Engineer: The target is the ferric uptake regulation protein from Rhodobacterales: MDKLTPIFELRDMLRQLERDVGLDDLSRTERDVLLAAHSLTARVGDAISTEQMRNHALLEPVAQATLYRAIRTLLGHGLLERAGQSKARNYVVRSDLVGKDLQQS

The starting design is an 80-residue minibinder: HPPPTADDYMLNIIIALGIAIRALERDSAAGVRKYSEEAESTLNQHVNDPDAGADPKNVRTFKRMLELLFEELRKLEAAQ

The two are predicted to dock like this:
Amino acid sequence: MDKLTPIFELRDMLRQLERDVGLDDLSRTERDVLLAAHSLTARVGDAISTEQMRNHALLEPVAQATLYRAIRTLLGHGLLERAGQSKARNYVVRSDLVGKDLQQS
Amino acid sequence: HPPPTADDYMLNIIIALGIAIRALERDSAAGVRKYSEEAESTLNQHVNDPDAGADPKNVRTFKRMLELLFEELRKLEAAQ
Repeated sequence: MDKLTPIFELRDMLRQLERDVGLDDLSRTERDVLLAAHSLTARVGDAISTEQMRNHALLEPVAQATLYRAIRTLLGHGLLERAGQSKARNYVVRSDLVGKDLQQS
Repeated sequence: HPPPTADDYMLNIIIALGIAIRALERDSAAGVRKYSEEAESTLNQHVNDPDAGADPKNVRTFKRMLELLFEELRKLEAAQ
């Protein structure tokens, strides 16, 4: 049996899991940015930088302009927040808000 | 340092599985092994954490994905 069948099955199951945690409204890149940001966050509320995100395995192939556009979209959703310093490109991930706006509205 | 929530475990497992699948696409046995084992370790922590109850449906899905990844890993290693 060739490798393509298990890869498609694995991708389908991964998409189902992403949907179950509330990531289905985001593009592939936006999901990868959010997941990379979550993985980089040692403690809830810690800031992470765009440099850390660019070096993450999920984001290695992502062009810098595409990365910044995805960050801007996640800021608009409230899933990332700026870390308070006006000049720093540091962000706090709000993975605790994934899916919760649907429950509250 | 607050303890992981069920959502934290879920996201960490999803991240590791996503990276493992990309490693499989690139025929990287080392990548498949590393990130499949990370996902398995995190899943075990999740199911063993009494304060972060694991959803059995999700646990079954994670286990099936790990079975597929480890099966494909064995094929890669046998071919090398």

Where do they meet?

Analyst: On a mostly helical site. The binder's first helix lies along target I7, L10, L14, L17 and V21 and reaches L35 and L58, while its third helix covers the target from P6 to L17. All structures and outcomes here are computed predictions, and none has been checked by experiment.

Engineer: With that design as the baseline, what does E to Y at position 72 do?

Analyst: It is predicted to leave binding about the same. This third-helix side chain trades a contact with target P6 for one with target K3, which binder L24 stops resting against. The baseline stays.

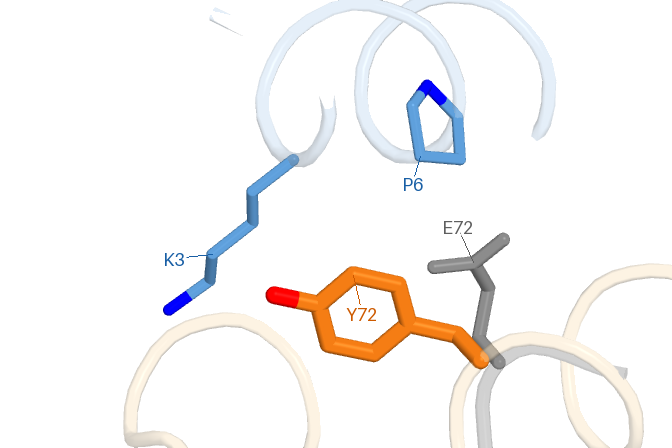
E to Y at position 72, with the old side chain in gray, the new one in orange, and target K3 and P6 in blue. These views use one predicted model apiece and draw its polar contacts as dashes; a bond that most other predictions lack is treated as absent in the text.

Engineer: What about L to S at position 11 with I to M at position 14?

Analyst: The pair is predicted to diminish binding and is dropped. In the first helix, methionine keeps isoleucine's contacts with target L14, L17, E18 and V21. Leucine at 11 grazes target V21, L23, L35, H38 and S95, whereas serine brushes only H38. Lost hydrophobic cover may be the cost, though neither substitution is isolated.

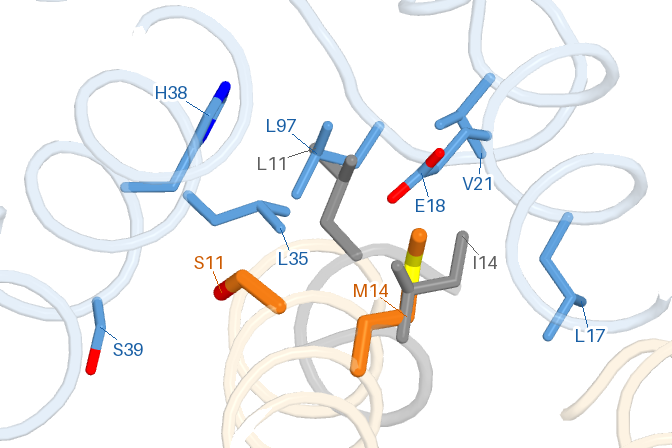
L to S at position 11 and I to M at position 14, near target L17, V21, L35 and H38.

Engineer: And L to I at position 24?

Analyst: That is predicted to be harmless, but no gain, so it is not kept. Isoleucine still meets target K3 and I7 from the first helix, although the backbone hydrogen bond to K3 disappears. That bond seems dispensable.

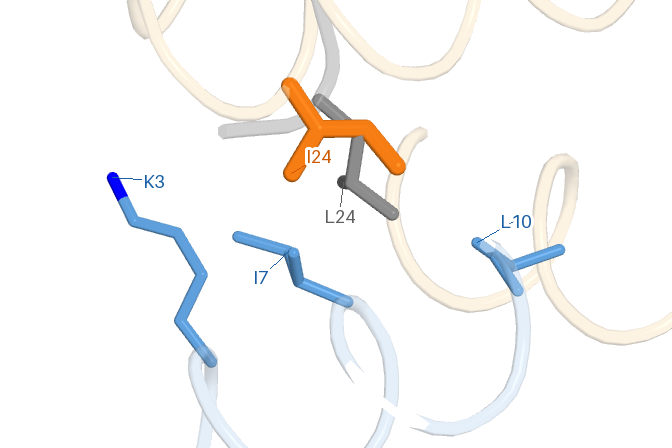
L to I at position 24, beside target K3, I7 and L10.

Engineer: How does L to H at position 11 fare with E to M at position 25?

Analyst: This variant is predicted to be harmful, so the baseline holds. Histidine settles against target V21, S95 and V98 and hydrogen-bonds to the S95 backbone, where leucine makes only light contact. Methionine, late in the first helix, keeps target I7 but loses the salt bridge to target R11. Either change could be responsible.

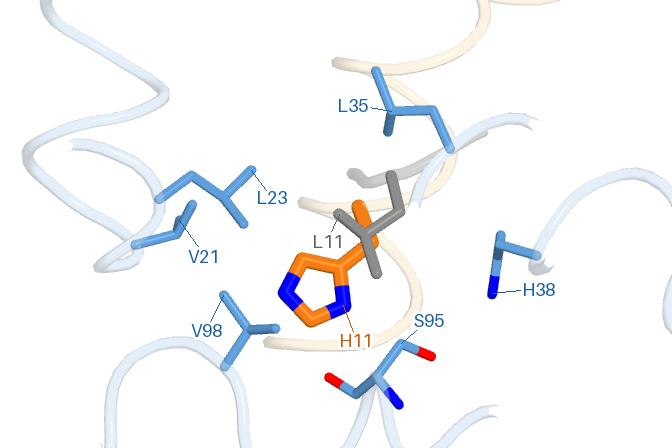
L to H at position 11, among target V21, H38, S95 and V98.

Engineer: What happens with M to W at position 65?

Analyst: It is predicted to diminish binding sharply and is discarded. Methionine reaches from the third helix to target L10, M13, L14 and L17. Tryptophan loses L10, and binder T61 comes away from target M13 and L17. The rigid ring probably fits poorly where a flexible chain can nestle.

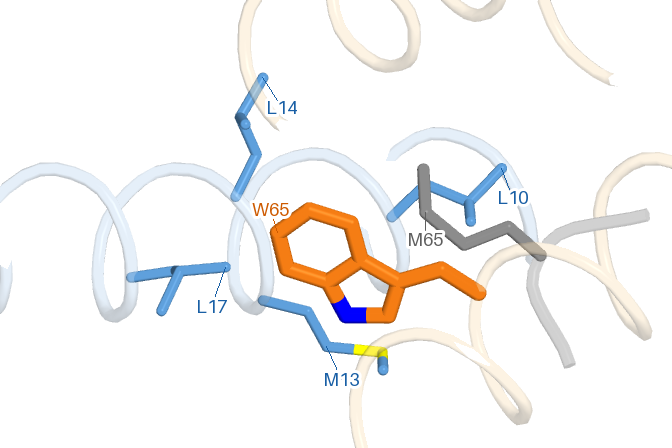
M to W at position 65, with target L10, M13, L14 and L17.

Engineer: And T to M at position 61?

Analyst: Predicted binding hardly moves, and threonine stays. Both side chains touch target M13 and L17 from the third helix, so the extra length finds no new partner.

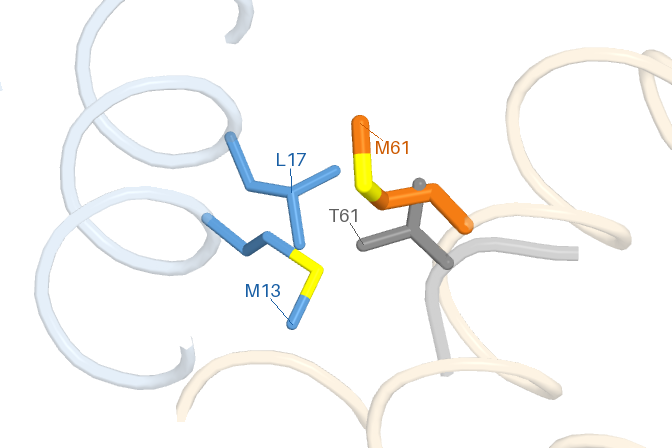
T to M at position 61, beside target M13 and L17.

Engineer: What about L to E at position 24?

Analyst: The substitution is predicted to be harmless, though it is not adopted. Glutamate keeps target I7 and gives up K3 altogether, suggesting that this position need not be hydrophobic.

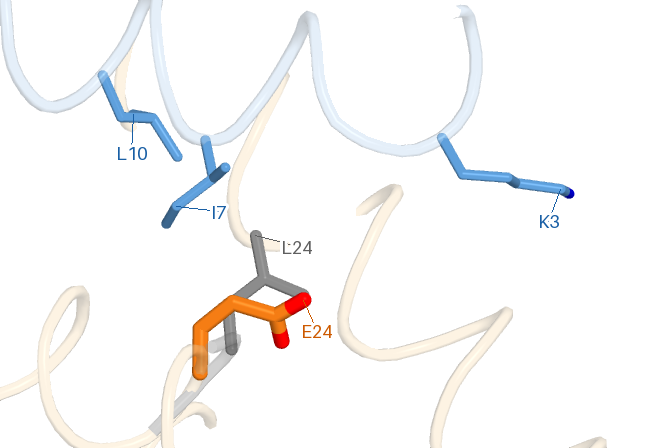
L to E at position 24, near target K3, I7 and L10.

Engineer: And L to Y at position 68?

Analyst: No real change in binding is predicted, so the baseline stands. Leucine, on the third helix, lies against target E9 and L10. Tyrosine adds target P6 and M13, but the wider coverage brings no evident benefit.

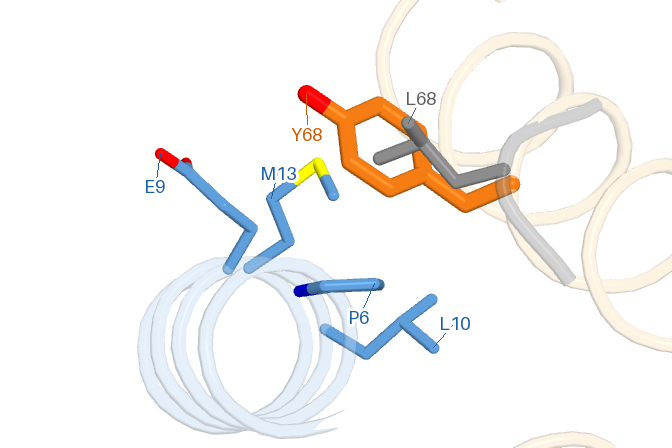
L to Y at position 68, with target P6, E9, L10 and M13.

Engineer: What comes of I to N at position 15 with I to V at position 19?

Analyst: Together they are predicted to be neutral, and neither is kept. In the first helix, isoleucine at 15 leans on target L35 and S39, while asparagine hydrogen-bonds to S39 and the L35 backbone. Valine retains target L58 and adds A57. The new bonds may just offset the cost of burying a polar group.

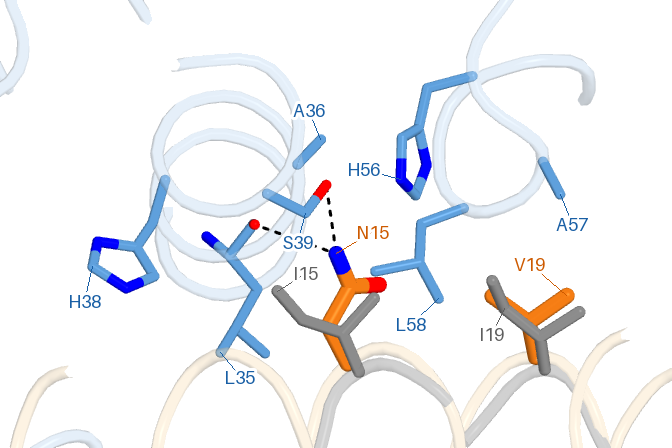
I to N at position 15 and I to V at position 19, near target L35, S39, A57 and L58.

Engineer: How about D to P at position 27 with L to K at position 68?

Analyst: This variant is predicted to boost binding and becomes the baseline. Proline, in a loop, gives up aspartate's salt bridge to target K3 and has no lasting target contact. Lysine forms a salt bridge with target E9 while its carbon chain lies along L10 and M13. That pairing may help, or proline may stiffen the loop; the credit cannot be divided.

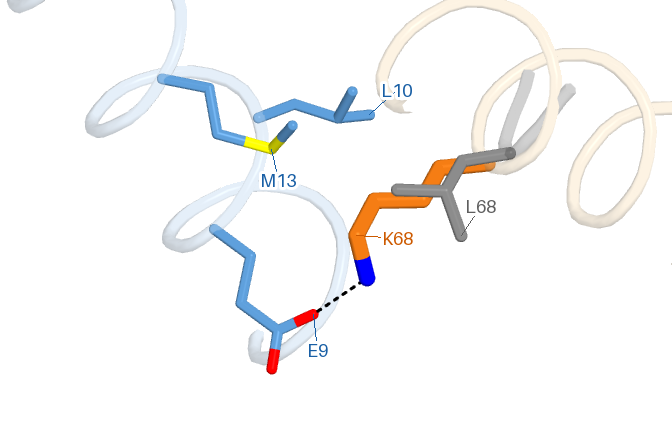
L to K at position 68, beside target E9, L10 and M13.

Engineer: From there, what about E to R at position 25 with M to I at position 65?

Analyst: The combination is predicted to be harmful and is set aside. Arginine replaces salt bridges to target R11 and R28 with a positive charge near R11. Isoleucine holds target M13 and L14 but misses L10. Repulsion and shorter reach are both plausible causes.

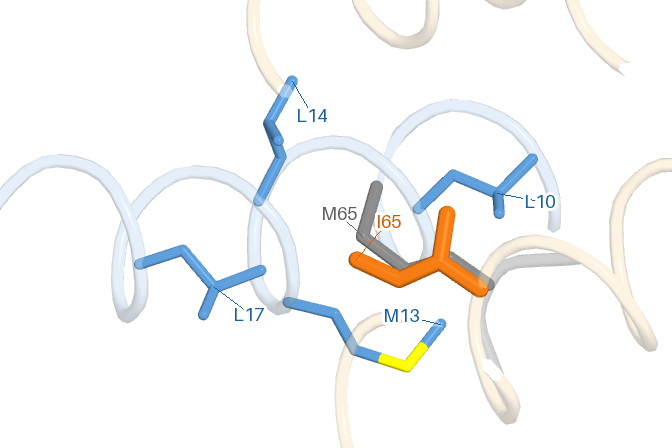
M to I at position 65, with target L10, M13, L14 and L17.

Engineer: And I to W at position 15?

Analyst: It is predicted to be very harmful, so the baseline is unchanged. Tryptophan keeps target L35 and S39, adds H56 and hydrogen-bonds to S39. However, binder I19 loses target A57, and binder R22 loses target P61. The bulk may disturb how the first helix sits.

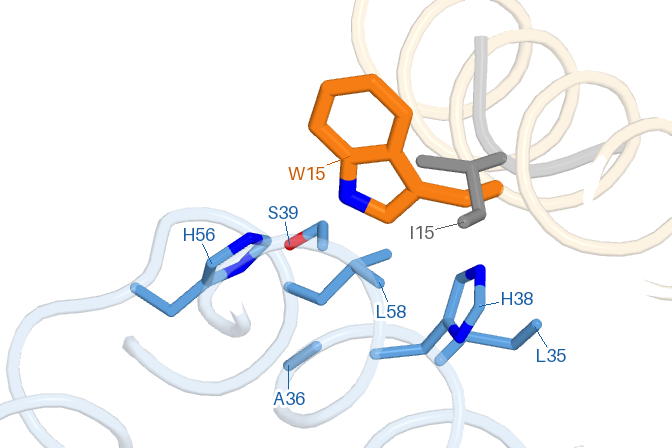
I to W at position 15, among target L35, S39, H56 and L58.

Engineer: What does R to L at position 22 do with R to V at position 64?

Analyst: They are predicted to diminish binding greatly, and both are dropped. Binder R22, on the first helix, forms a salt bridge with target D32 and a hydrogen bond to the target L58 backbone. Leucine offers only nonpolar contact with target L35 and L58, and the binder shifts. On the third helix, valine keeps arginine's contact with target M13, so position 22 is the likelier cause, though it is not isolated.

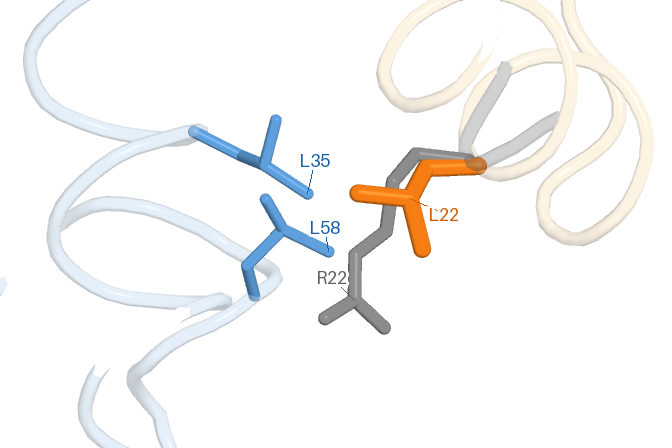
R to L at position 22 near target L35 and L58, with the old binder laid onto the new pose.

Engineer: And I to A at position 15 with K to I at position 68?

Analyst: That variant is predicted to be helpful and is carried forward as the baseline. Alanine only skims target L35, S39 and L58, while binder D8 gains a backbone hydrogen bond with target H38 and binder H1 reaches target R43. Isoleucine at 68 exchanges the salt bridge for close contact with target P6, E9 and L10. A small residue at 15 may let the helix settle, but either substitution could supply the gain.

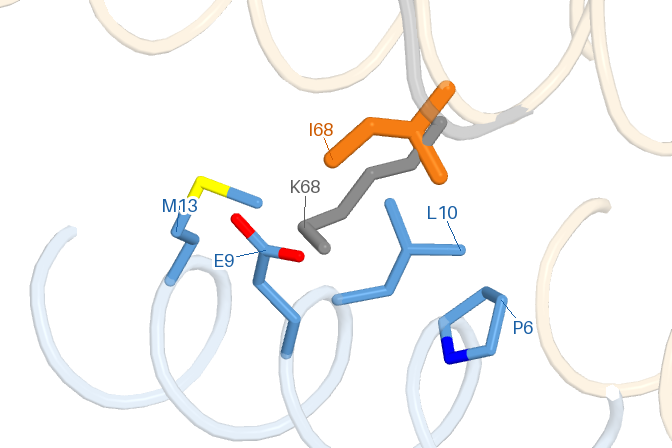
K to I at position 68, beside target P6, E9, L10 and M13.

Engineer: What about T to V at position 61 with E to M at position 72?

Analyst: Binding is predicted to stay much the same, and so neither is retained. Valine meets target M13 and L17 as threonine does, and methionine adds target K3 to the existing P6 contact. Both positions appear tolerant.

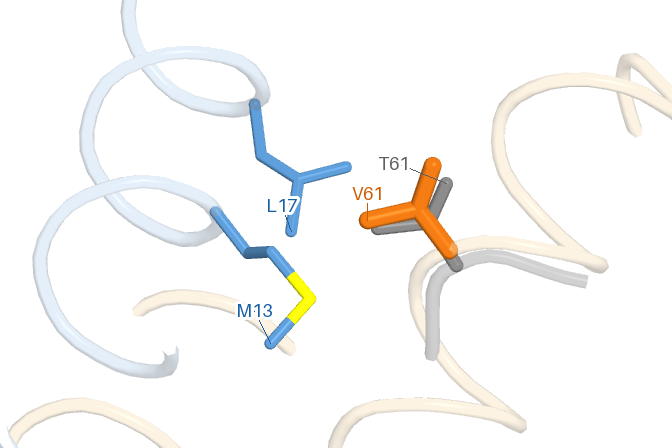
T to V at position 61, with target M13 and L17.

Engineer: How does L to A at position 11 fare with E to F at position 25?

Analyst: The pair is predicted to be strongly harmful, leaving the baseline in place. Leucine now sits against target V21, L35 and H38, and alanine keeps only H38. Phenylalanine touches target L4 and I7 but cannot form the salt bridge to R11. Binder H1 and D8 also lose their contacts. Weaker packing at 11 may contribute, but the effects are entangled.

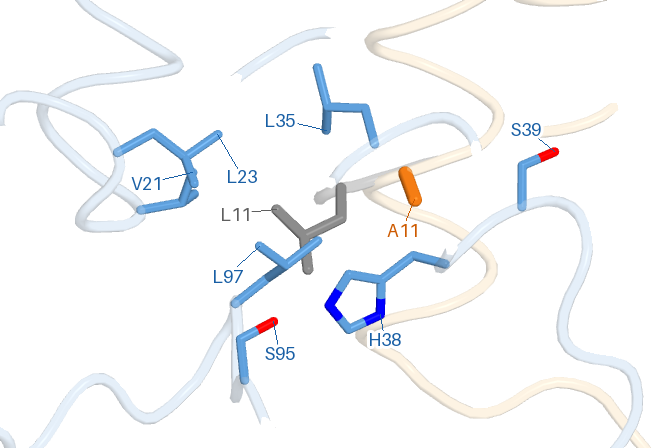
L to A at position 11, among target V21, L23, L35 and H38.

Engineer: And L to R at position 24 with I to T at position 68?

Analyst: This is predicted to diminish binding severely and is not kept. The binder adopts a different pose: residue 24 leaves target I7 for a hydrogen bond between its backbone and that of target V98, and threonine loses isoleucine's hold on target P6, E9 and L10. The contacts do not show which substitution drives the move.

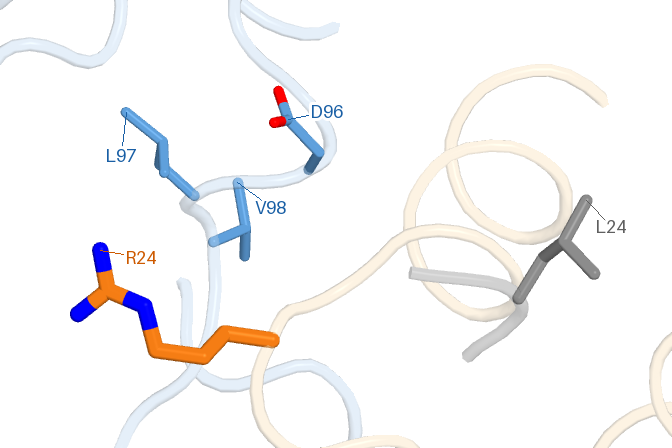
L to R at position 24 near target D96, L97 and V98, with the old binder laid onto the new pose.

Engineer: What does F to V at position 62 do?

Analyst: It is predicted to boost binding, and valine joins the baseline. Both residues touch target L17 from the third helix, while binder R64 and I68 lose their contacts with target E9. That does not explain the gain, though a smaller side chain might ease crowding.

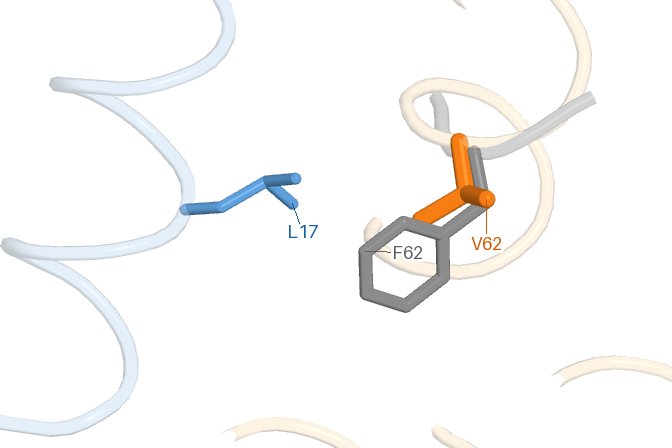
F to V at position 62, beside target L17.

Engineer: And L to M at position 17 with E to R at position 25?

Analyst: The variant is predicted to be harmless, with no gain to carry forward. Binder residue 17, in the first helix, only grazes target L14 either way. Arginine keeps target I7 but replaces the salt bridge with a like charge beside target R11. Unless methionine compensates, that bridge matters little, which points toward positions 11 and 65 in the earlier losses involving position 25.

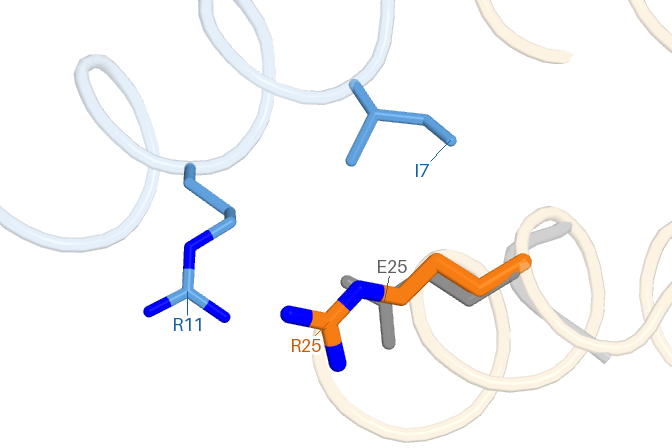
E to R at position 25, with target I7 and R11.

Engineer: Which design comes out best overall?

Analyst: The one carrying A15, P27, V62 and I68, predicted to bind far better than the start, with a confidently modelled interface: HPPPTADDYMLNIIAALGIAIRALERPSAAGVRKYSEEAESTLNQHVNDPDAGADPKNVRTVKRMLEILFEELRKLEAAQ

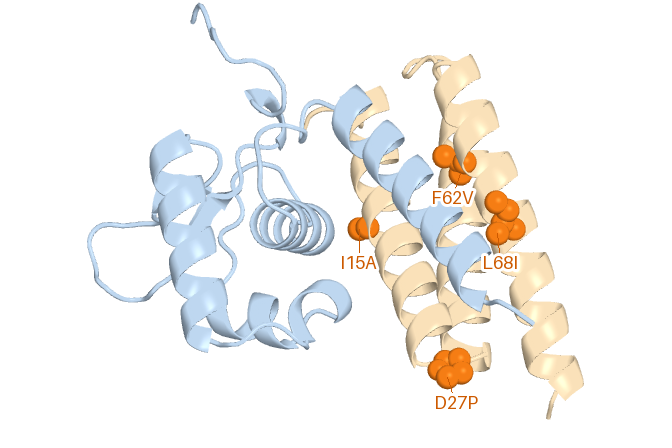
The final complex, with the target in pale blue, the binder in pale orange, and side chains that differ from the start as orange spheres.

Engineer: So what does this target want from a binder?

Analyst: The predictions favor moderately sized hydrophobic side chains over target L10, M13, L14, L17 and V21. Binder I14 and I21 lie there, alongside a flexible methionine at 65 and valine in preference to phenylalanine at 62. Paired substitutions also suggest leucine at 11 against target L35 and H38, a small residue at 15, isoleucine at 68 against target L10, and arginine at 22 to reach target D32 and the L58 backbone.

Binder positions 61 and 72 accept the alternatives tried, 24 accepts isoleucine or glutamate, and the salt bridge from 25 looks optional. The predictions argue most clearly against tryptophan at 15 or 65, and more tentatively against shrinking 11, removing the arginine at 22, or combining arginine at 24 with threonine at 68.